# Changing the binding loops of a nanobody against an LprI family protein

The target was a gammaproteobacterial protein of the LprI lysozyme inhibitor family, or possibly one domain of it. Its site was a largely helical surface beside a loop, mixing hydrophobic and charged side chains.

Target sequence: MRATLAFIICMLLVQHAFADSHALRAEEKECGEHMSYKRISSCFSALYIKADQELNDQYSRLSNSIDAENRSNLVTAQRLWVKFREADCLFSEPRKESDHIVSSGHSICLTRRTLDRLEQLENYNVKKGCNGCAW

Starting nanobody sequence: QVQLVESGGGLVQPGGSLRLSCAASGSIFIPKLMGWYRQAPGEQRESVASMDPLGSTNYADSVKGRFTISRDNAKNTVALQMNSLKPEDTAVYYCHAIYQQFDDRREYWGQGTQVTVSS

Predicted starting complex, target first:
């Protein structure tokens, strides 16, 4: 009975974490199915906003569940990762001079990188009482 | 470098309308907040209207029902439709944007556009 309950709780927590990133990945696929670049760009712009908000929420959840030394390492990693996201998307989607519009290529890249990082942060398992969890 | 460019100001009679527009350039990111401030001669700059990227708005009490803010995230533009203008709406109107990436928050201002409401 206790092992069954612990298994259920662990599966629910894992399922909740995957559901957040899985729902956003489903929206990513739907954005890519639009028939015009204008609609694709608007869809990915909105999705990027959601993904970035969820990433920051997940960062806060992880940060609140670790000690000060690990929190210091995490904030350093996240600051470097934000700079990486910008630089990588500028490289992978060549910069347009004086662009007053976020291009669809940039919004797609920002979304993809943000969801990748969200999944990375979700995969850290720091909750006490979960057998086999790291930290 | 982020730049904000306003347009649409001018001279109008009381009861008239104007539409201000602002375009943000120089970043691949979408601003966390875009909006408008105004400053009349000898007064402090005051918030007029703002909108987050999901469409949530905030208005100063003095403009509610007369002004409407709108935003296009794909173009990084914000507009202010100003109806039923009054002499007390005379001010320099500034576009304002907040960019935030994780814990890095940056604010930017336009150069301002004059709105004059006069007979």
């Amino acid at each position: 009975m206790r092992a069954t309950l612990a298994f259920i709780i662990c599966m629910l927590l894992v399922q909740h974490a995957f559901a957040d990133s899985h729902a956003l990945r489903a929206e990513e696929k739907e954005c890519g199915e639009h028939m015009s670049y204008k609609r694709i760009s608007s869809c990915f712009s909105a999705l990027y906003i959601k993904a970035d908000q969820e990433l920051n929420d997940q960062y806060s959840r992880l940060s609140n569940s670790i000690d000060a030394e690990n929190r210091s390492n995490l904030v350093t990693a996240q600051r470097l990762w934000v700079k990486f996201r910008e630089a990588d998307c500028l490289f992978s989607e060549p910069r347009k001079e004086s662009d007053h519009i976020v291009s669809s290529g940039h919004s797609i890249c920002l979304t993809r990188r943000t969801l990748d990082r969200l999944e990375q942060l979700e995969n850290y398992n720091v909750k006490k009482g979960c057998n086999g969890c790291a930290w | 470098q982020v730049q904000l460019v306003e347009s649409g100001g001018g001279l109008v009679q009381p009861g008239g309308s104007l539409r201000l527009s602002c375009a943000a350039s120089g970043s691949i990111f979408i601003p966390k907040l875009m909006g408008w401030y105004r400053q009349a001669p000898g007064e402090q700059r005051e918030s007029v209207a703002s909108m987050d990227p999901l469409g949530s708005t905030n208005y100063a009490d003095s403009v509610k029902g007369r002004f409407t803010i709108s935003r296009d995230n794909a173009k990084n533009t914000v507009a202010l439709q100003m109806n039923s203008l009054k002499p007390e709406d005379t001010a320099v109107y500034y576009c304002h944007a907040i960019y935030q990436q994780f814990d890095d928050r940056r604010e930017y201002w336009g150069q301002g556009t004059q709105v004059t409401v006069s007979s």

Residues are numbered sequentially along each chain. The nanobody began with Ile28, Phe29 and Ile30 of CDR1, Pro53 and Leu54 of CDR2, and Gln101, Phe102 and Asp103 of CDR3 against the target.

All structures and binding effects here are computed estimates that only experiments could confirm. Each candidate carried changes to the nanobody and was compared with the reference, the best design up to that point.

## Ser27Arg + Phe29Leu + Pro53Asn

Ser27 had no steady contact, Phe29 lay against target Glu86 and Leu110, and Pro53 touched target Ile49. Computed binding went down sharply. No reliable pose emerged, leaving the cause unclear.

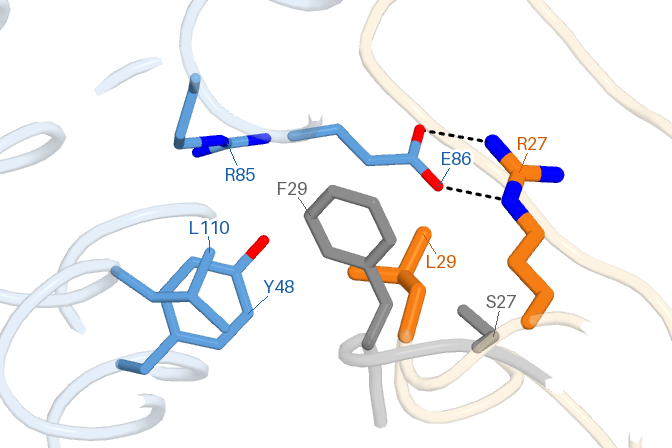
Phe29Leu and Ser27Arg near target Tyr48, Arg85, Glu86 and Leu110, with old side chains gray, new ones orange and target residues blue. Only one of the repeated predictions is pictured each time, with dashes for its possible hydrogen bonds; the discussion ignores those that don't recur across predictions.

## Ser27Arg + Ile28Thr + Pro53Asn

Alongside the changes at Ser27 and Pro53, threonine replaced Ile28, which rested on target Glu86, Leu90, His106 and Leu110. The set was predicted to diminish binding. Arg27 formed a salt bridge with target Glu86, and Asn53 still touched target Ile49. However, both Thr28 and Phe29 lost the target's Glu86 and Leu110, and that lost packing probably outweighed the new charge pair.

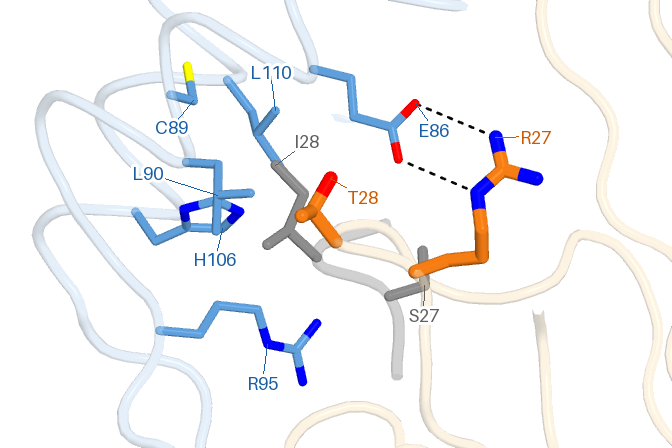
Ile28Thr and Ser27Arg near target Glu86, Leu90, Arg95, His106 and Leu110.

## Ile28Thr + Ile30Phe + Pro53Asn

Ile30, which touched target Ser45 and Ile49, was enlarged while Ile28 and Pro53 became polar. This was predicted to be strongly deleterious. Phe30 reached target Val102, but Thr28 kept only Leu90 of its former target partners and added a backbone hydrogen bond to target Arg95. The ring apparently did not compensate for the lost isoleucine packing.

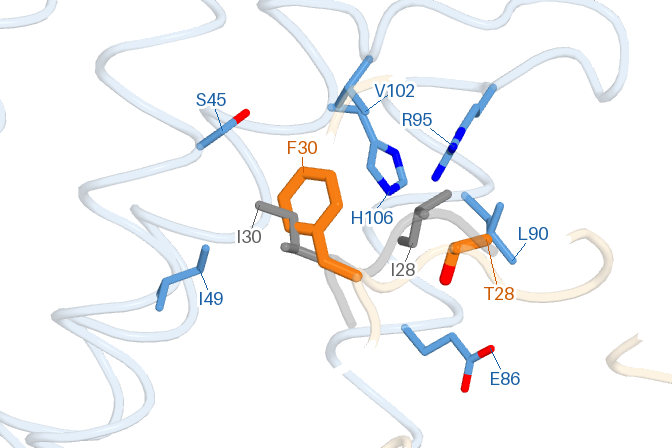
Ile28Thr and Ile30Phe near target Ser45, Ile49, Leu90, Arg95 and Val102.

## Ile28Thr + Phe29Leu + Ile30Phe

This candidate altered the whole hydrophobic run of CDR1, which stretched from target Ile49 to Leu90. Computed binding fell steeply. Phe30 gained target Tyr48, but Thr28 lost target Glu86 and Leu110, and Leu29 only grazed the surface. Gln101 also lost its hydrogen bond to target Tyr48, suggesting that the disturbance extended into CDR3.

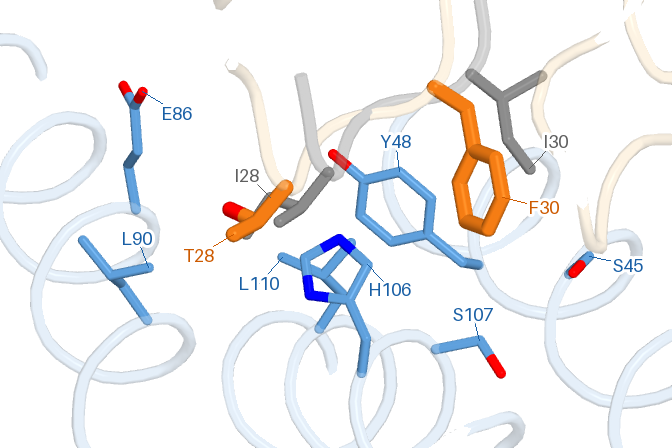
Ile28Thr and Ile30Phe near target Ser45, Tyr48, Leu90 and His106.

## Ile28Thr + Phe29Leu + Pro53Asn

Ile28 and Phe29, which shared target Glu86 and Leu110, both shrank, and Pro53 was replaced beside target Ile49. Computed binding went down. Thr28 touched only target Arg95, Leu29 had no steady partner, and Ile30 left target Ser45. CDR1 seemed to have surrendered packing with little in return.

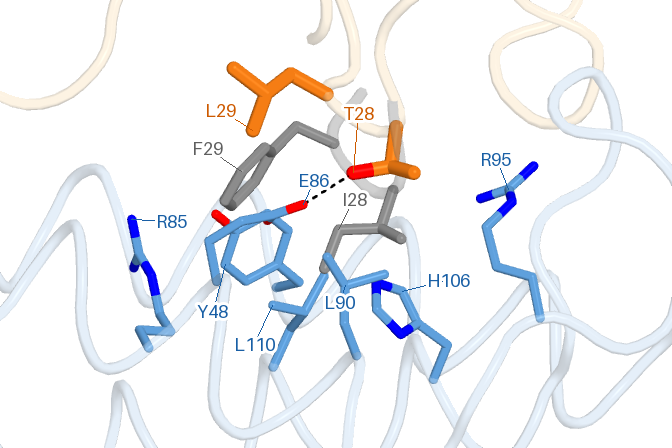
Ile28Thr and Phe29Leu near target Glu86, Leu90, Arg95 and Leu110.

## Ser27Arg + Phe29Leu + Leu33Thr

Neither Ser27 nor Leu33 had a steady contact, whereas Phe29 covered target Glu86 and Leu110. The combination was predicted to boost binding, and it became the reference.

Arg27 formed a salt bridge with target Glu86, Leu29 preserved the phenylalanine's contacts, and Ile28 gained target Cys89. Gln101 exchanged its hydrogen bond to target Tyr48 for one to Glu86. A charge pair added to intact packing plausibly explained the gain. Thr33 made no steady contact, but an indirect role was possible, since the first candidate had the other two changes and fared poorly.

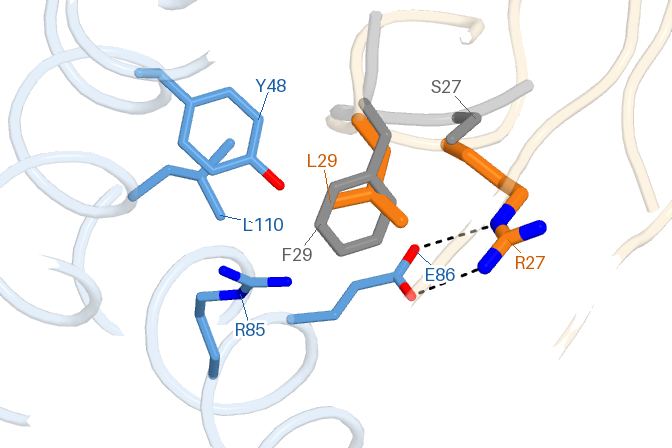
Phe29Leu and Ser27Arg near target Tyr48, Arg85, Glu86 and Leu110.

## Ile28Leu + Leu29Ile + Pro53Thr

Ile28 and Leu29, both against target Glu86 and Leu110, were exchanged for their isomers, and Pro53 on target Ile49 became threonine. These changes were predicted to diminish binding greatly. Leu28 lost target Leu110, Ile29 traded target Glu86 for Tyr48, and Thr53 kept target Ile49. Side-chain branching may have mattered, but such small contact differences did not explain so large a drop.

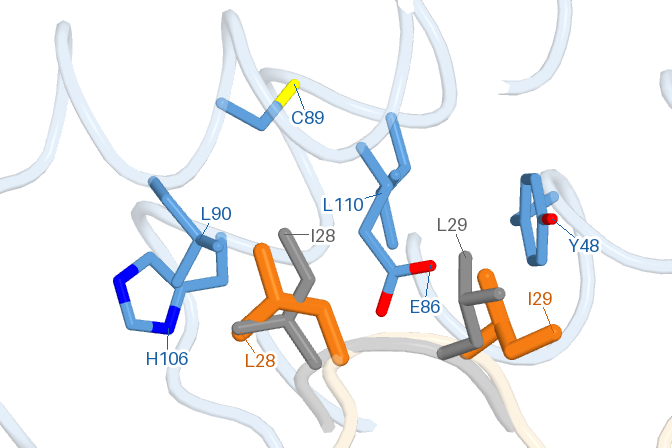
Ile28Leu and Leu29Ile near target Tyr48, Glu86, Leu90 and Leu110.

## Ile28Thr + Ile30Phe + Asp103Ile

Ile28 lay on the patch around target Leu90, Ile30 touched target Ser45, Tyr48 and Ile49, and Asp103 formed a salt bridge with target Arg79. Computed binding dropped markedly. The pose shifted, Thr28 held only a hydrogen bond to target Arg95, and Phe30 missed target Ile49. Uncharged Ile103 could only rest against the arginine, although the nanobody's Asp104 took over the salt bridge. Lost CDR1 packing may therefore have mattered as much as the lost charge.

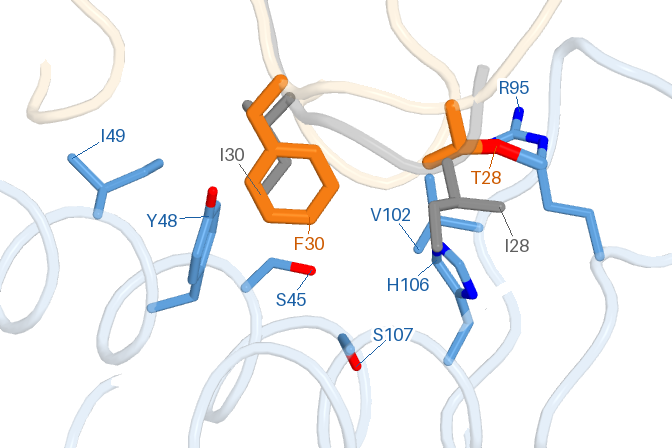
Ile30Phe and Ile28Thr near target Ser45, Tyr48, Ile49 and Arg95.

## Ile28His + Ile30Lys + Gln101Tyr

Both CDR1 isoleucines, packed around target Leu90 and Ile49, were replaced together with Gln101, which hydrogen-bonded to target Arg85 and Glu86. The prediction was strongly deleterious, with no dependable pose. Histidine and charged lysine may have suited these partly hydrophobic patches poorly.

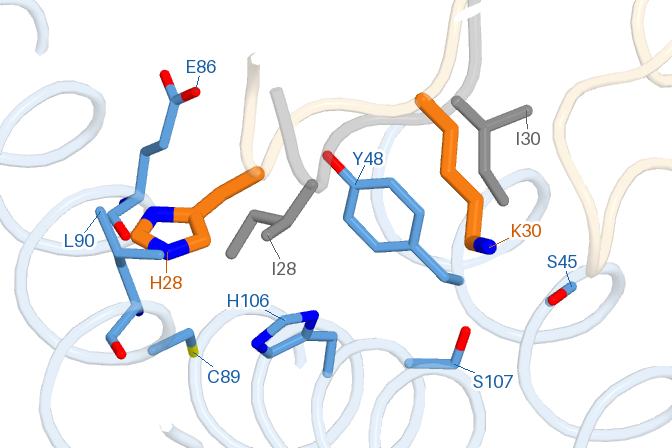
Ile28His and Ile30Lys, laid onto the reference pose, near target Tyr48, Glu86, Leu90 and His106.

## Arg27His + Ile28Tyr + Ile30Phe

Rings replaced Arg27, the partner of target Glu86, and the isoleucines near target Leu90 and Ile49. Computed binding went far down. His27 made only a backbone hydrogen bond to target Arg95, Tyr28 lost target Cys89, Leu90 and Leu110, and both Leu29 and Gln101 left target Glu86. Mostly uncharged histidine was probably a poor substitute for arginine beside this acid.

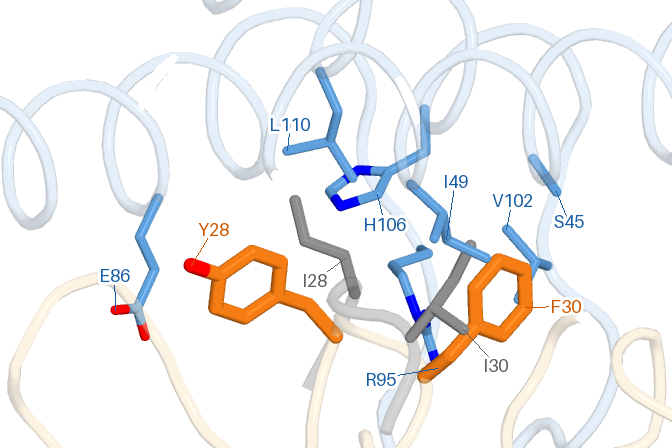
Ile28Tyr and Ile30Phe near target Ile49, Glu86, Arg95, Val102 and His106.

## Ile28Thr + Ile30Phe + Pro53Asn

The third candidate's changes were now applied to the reference containing Arg27, Leu29 and Thr33. Here Ile28 touched target Glu86, Cys89, Leu90, His106 and Leu110, Ile30 touched target Ser45, Tyr48 and Ile49, and Pro53 touched Ile49. Computed binding went up, and this candidate became the reference.

The pose shifted. Thr28 hydrogen-bonded to target Glu86, Phe30 extended its packing to target Val102 and Leu110, and Asn53 stayed on target Ile49. Arg27 now paired with target Glu97 as well as Glu86, while Leu29 moved to target Arg95 and Val102. The nanobody's Ala23, Ser25 and Gly26 also engaged that target loop.

The same changes thus had opposite effects in different backgrounds. Arg27 and Phe30 probably took over surface vacated by Ile28, allowing a new fit, although no single change could be credited.

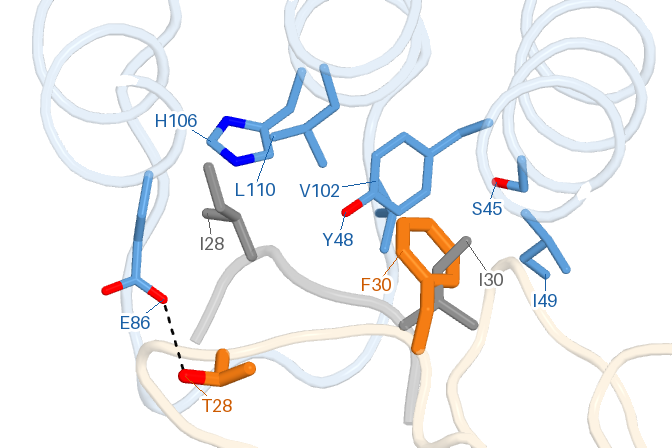
Ile30Phe and Ile28Thr near target Tyr48, Ile49, Glu86, Val102 and Leu110.

## Arg27Ser + Leu29Phe + Phe30Ile

Starting residues were restored at Arg27, which bridged target Glu86 and Glu97, Leu29, on target Arg95 and Val102, and Phe30, which spanned target Ser45 to Leu110. This was predicted to diminish binding severely. Ser27 formed no salt bridges, Phe29 returned to target Glu86 and Leu110, and Ile30 kept only target Ile49. The loop contacts of Ala23, Ser25 and Gly26 vanished, suggesting that the new fit depended on the replaced residues.

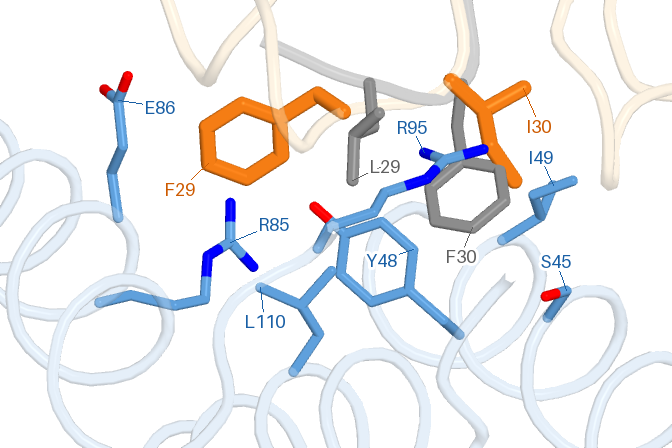
Leu29Phe and Phe30Ile near target Tyr48, Ile49, Glu86, Arg95 and Leu110.

## Thr28Phe + Phe102Leu + Asp103Gly

Thr28 hydrogen-bonded to target Glu86, Phe102 nestled among target Tyr59, Val75, Gln78, Arg79 and Val82, and Asp103 paired with Arg79. Computed binding fell heavily. No trustworthy pose remained, perhaps because a hydroxyl, an aromatic anchor and a charge were all removed together.

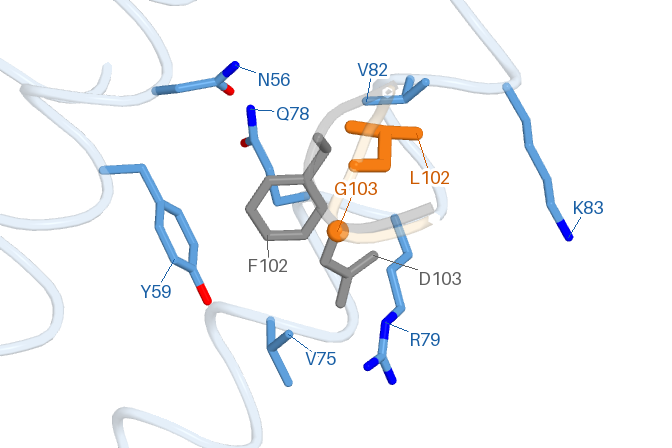
Phe102Leu and Asp103Gly, laid onto the reference pose, near target Tyr59, Val75, Arg79 and Val82.

## Leu29Met + Phe30Trp + Leu54Lys

Leu29 and Phe30 shared target Val102, while Phe30 and Leu54 shared target Ile49. Replacing them was predicted to be highly deleterious. The pose was uncertain, but tryptophan may have been too bulky, and lysine placed a charge near a hydrophobic side chain.

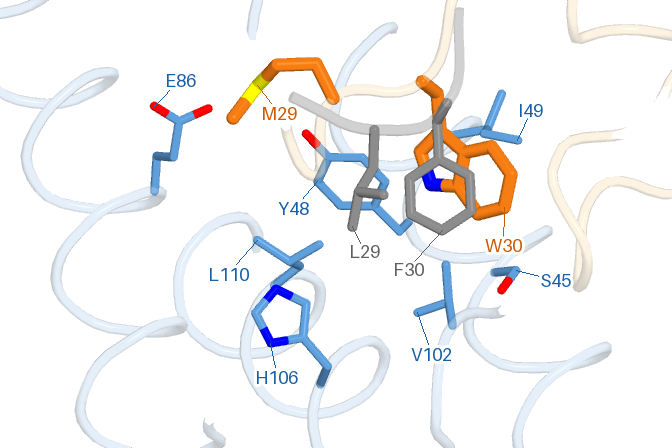
Phe30Trp and Leu29Met, laid onto the reference pose, near target Tyr48, Ile49, Val102 and Leu110.

## Phe30Tyr + Leu54Ile + Phe102Tyr

Hydroxyls were added to Phe30, beside target Leu110, and Phe102, beside target Val75, while Leu54 on target Ile49 became its isomer. Computed binding declined sharply, and no convincing pose was found. A buried hydroxyl needs room and a hydrogen-bond partner, which either site may have lacked.

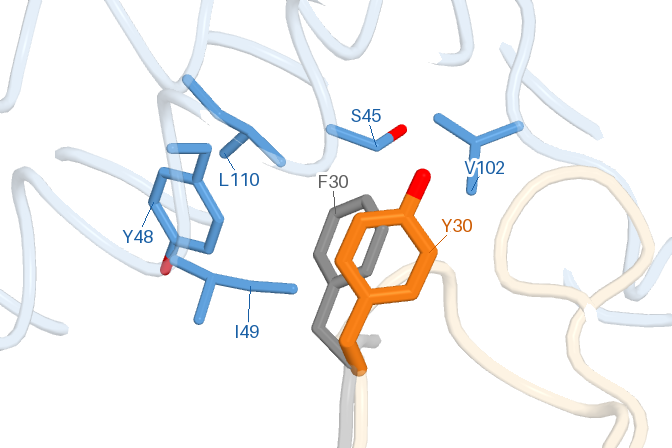
Phe30Tyr, laid onto the reference pose, near target Ser45, Tyr48, Ile49, Val102 and Leu110.

## Arg27Ser + Phe30Ile + Asn53Leu

Arg27 paired with target Glu86 and Glu97, and both Phe30 and Asn53 touched target Ile49. The changes were predicted to diminish binding substantially. No reliable pose resulted. Leu29 stayed this time, so removing Arg27 and Phe30 was again a likely cause, though Leu53 could have contributed.

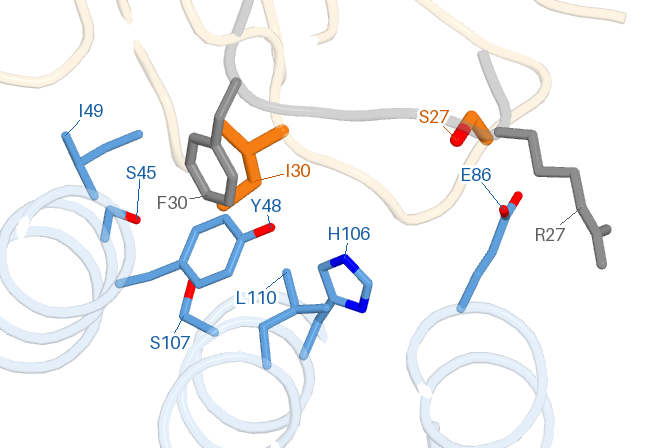
Phe30Ile and Arg27Ser near target Tyr48, Ile49, Glu86 and Leu110.

## Gly26Tyr + Gln101Val + Phe102Ile

Gly26 made backbone hydrogen bonds with target Arg95 and Glu97, Gln101 touched target Val82, and Phe102 occupied the adjoining pocket. Computed binding went steeply down, without a credible pose. Tyrosine may have crowded the close backbone approach, while isoleucine could have underfilled the pocket.

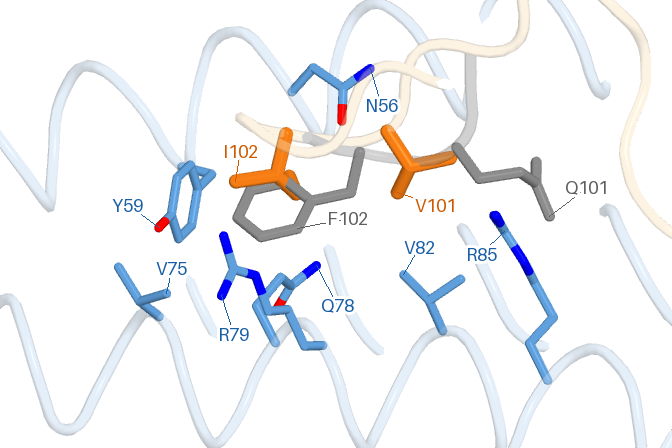
Phe102Ile and Gln101Val near target Tyr59, Val75, Arg79, Val82 and Arg85.

## The final design

The best design was the eleventh candidate, carrying Ser27Arg + Ile28Thr + Phe29Leu + Ile30Phe + Leu33Thr + Pro53Asn. Its predicted binding was far better than the starting nanobody's, and its interface was modelled with confidence.

Final sequence: QVQLVESGGGLVQPGGSLRLSCAASGRTLFPKTMGWYRQAPGEQRESVASMDNLGSTNYADSVKGRFTISRDNAKNTVALQMNSLKPEDTAVYYCHAIYQQFDDRREYWGQGTQVTVSS

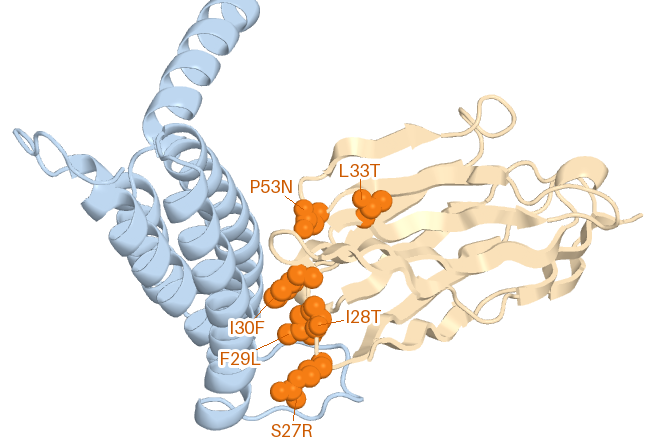
The final complex, with the target pale blue, the nanobody pale orange and side chains that differ from the start as orange spheres.

## What the target wants from a binder

The predictions favored a CDR1 whose residues worked together. Arg27 supplied positive charge for target Glu86 and Glu97, Thr28 a small hydrogen-bonding group, and Leu29 a nonpolar contact with the target loop. Phe30 covered target Tyr48, Ile49, Val102 and Leu110. Gly26 and the nanobody's framework residues Ala74, Lys75 and Asn76 secured the loop through hydrogen bonds involving the backbone.

Elsewhere, the predictions favored keeping aromatic Phe102 in the pocket by target Tyr59 and Val82, acidic Asp103 beside target Arg79, and nonpolar Leu54 on target Ile49.

They disfavored removing Arg27, placing rings at position 28, enlarging Phe30 or replacing Phe102, although each was tested only alongside other changes. Above all, they favored giving up the packing of Ile28 only when its neighbors could establish another fit.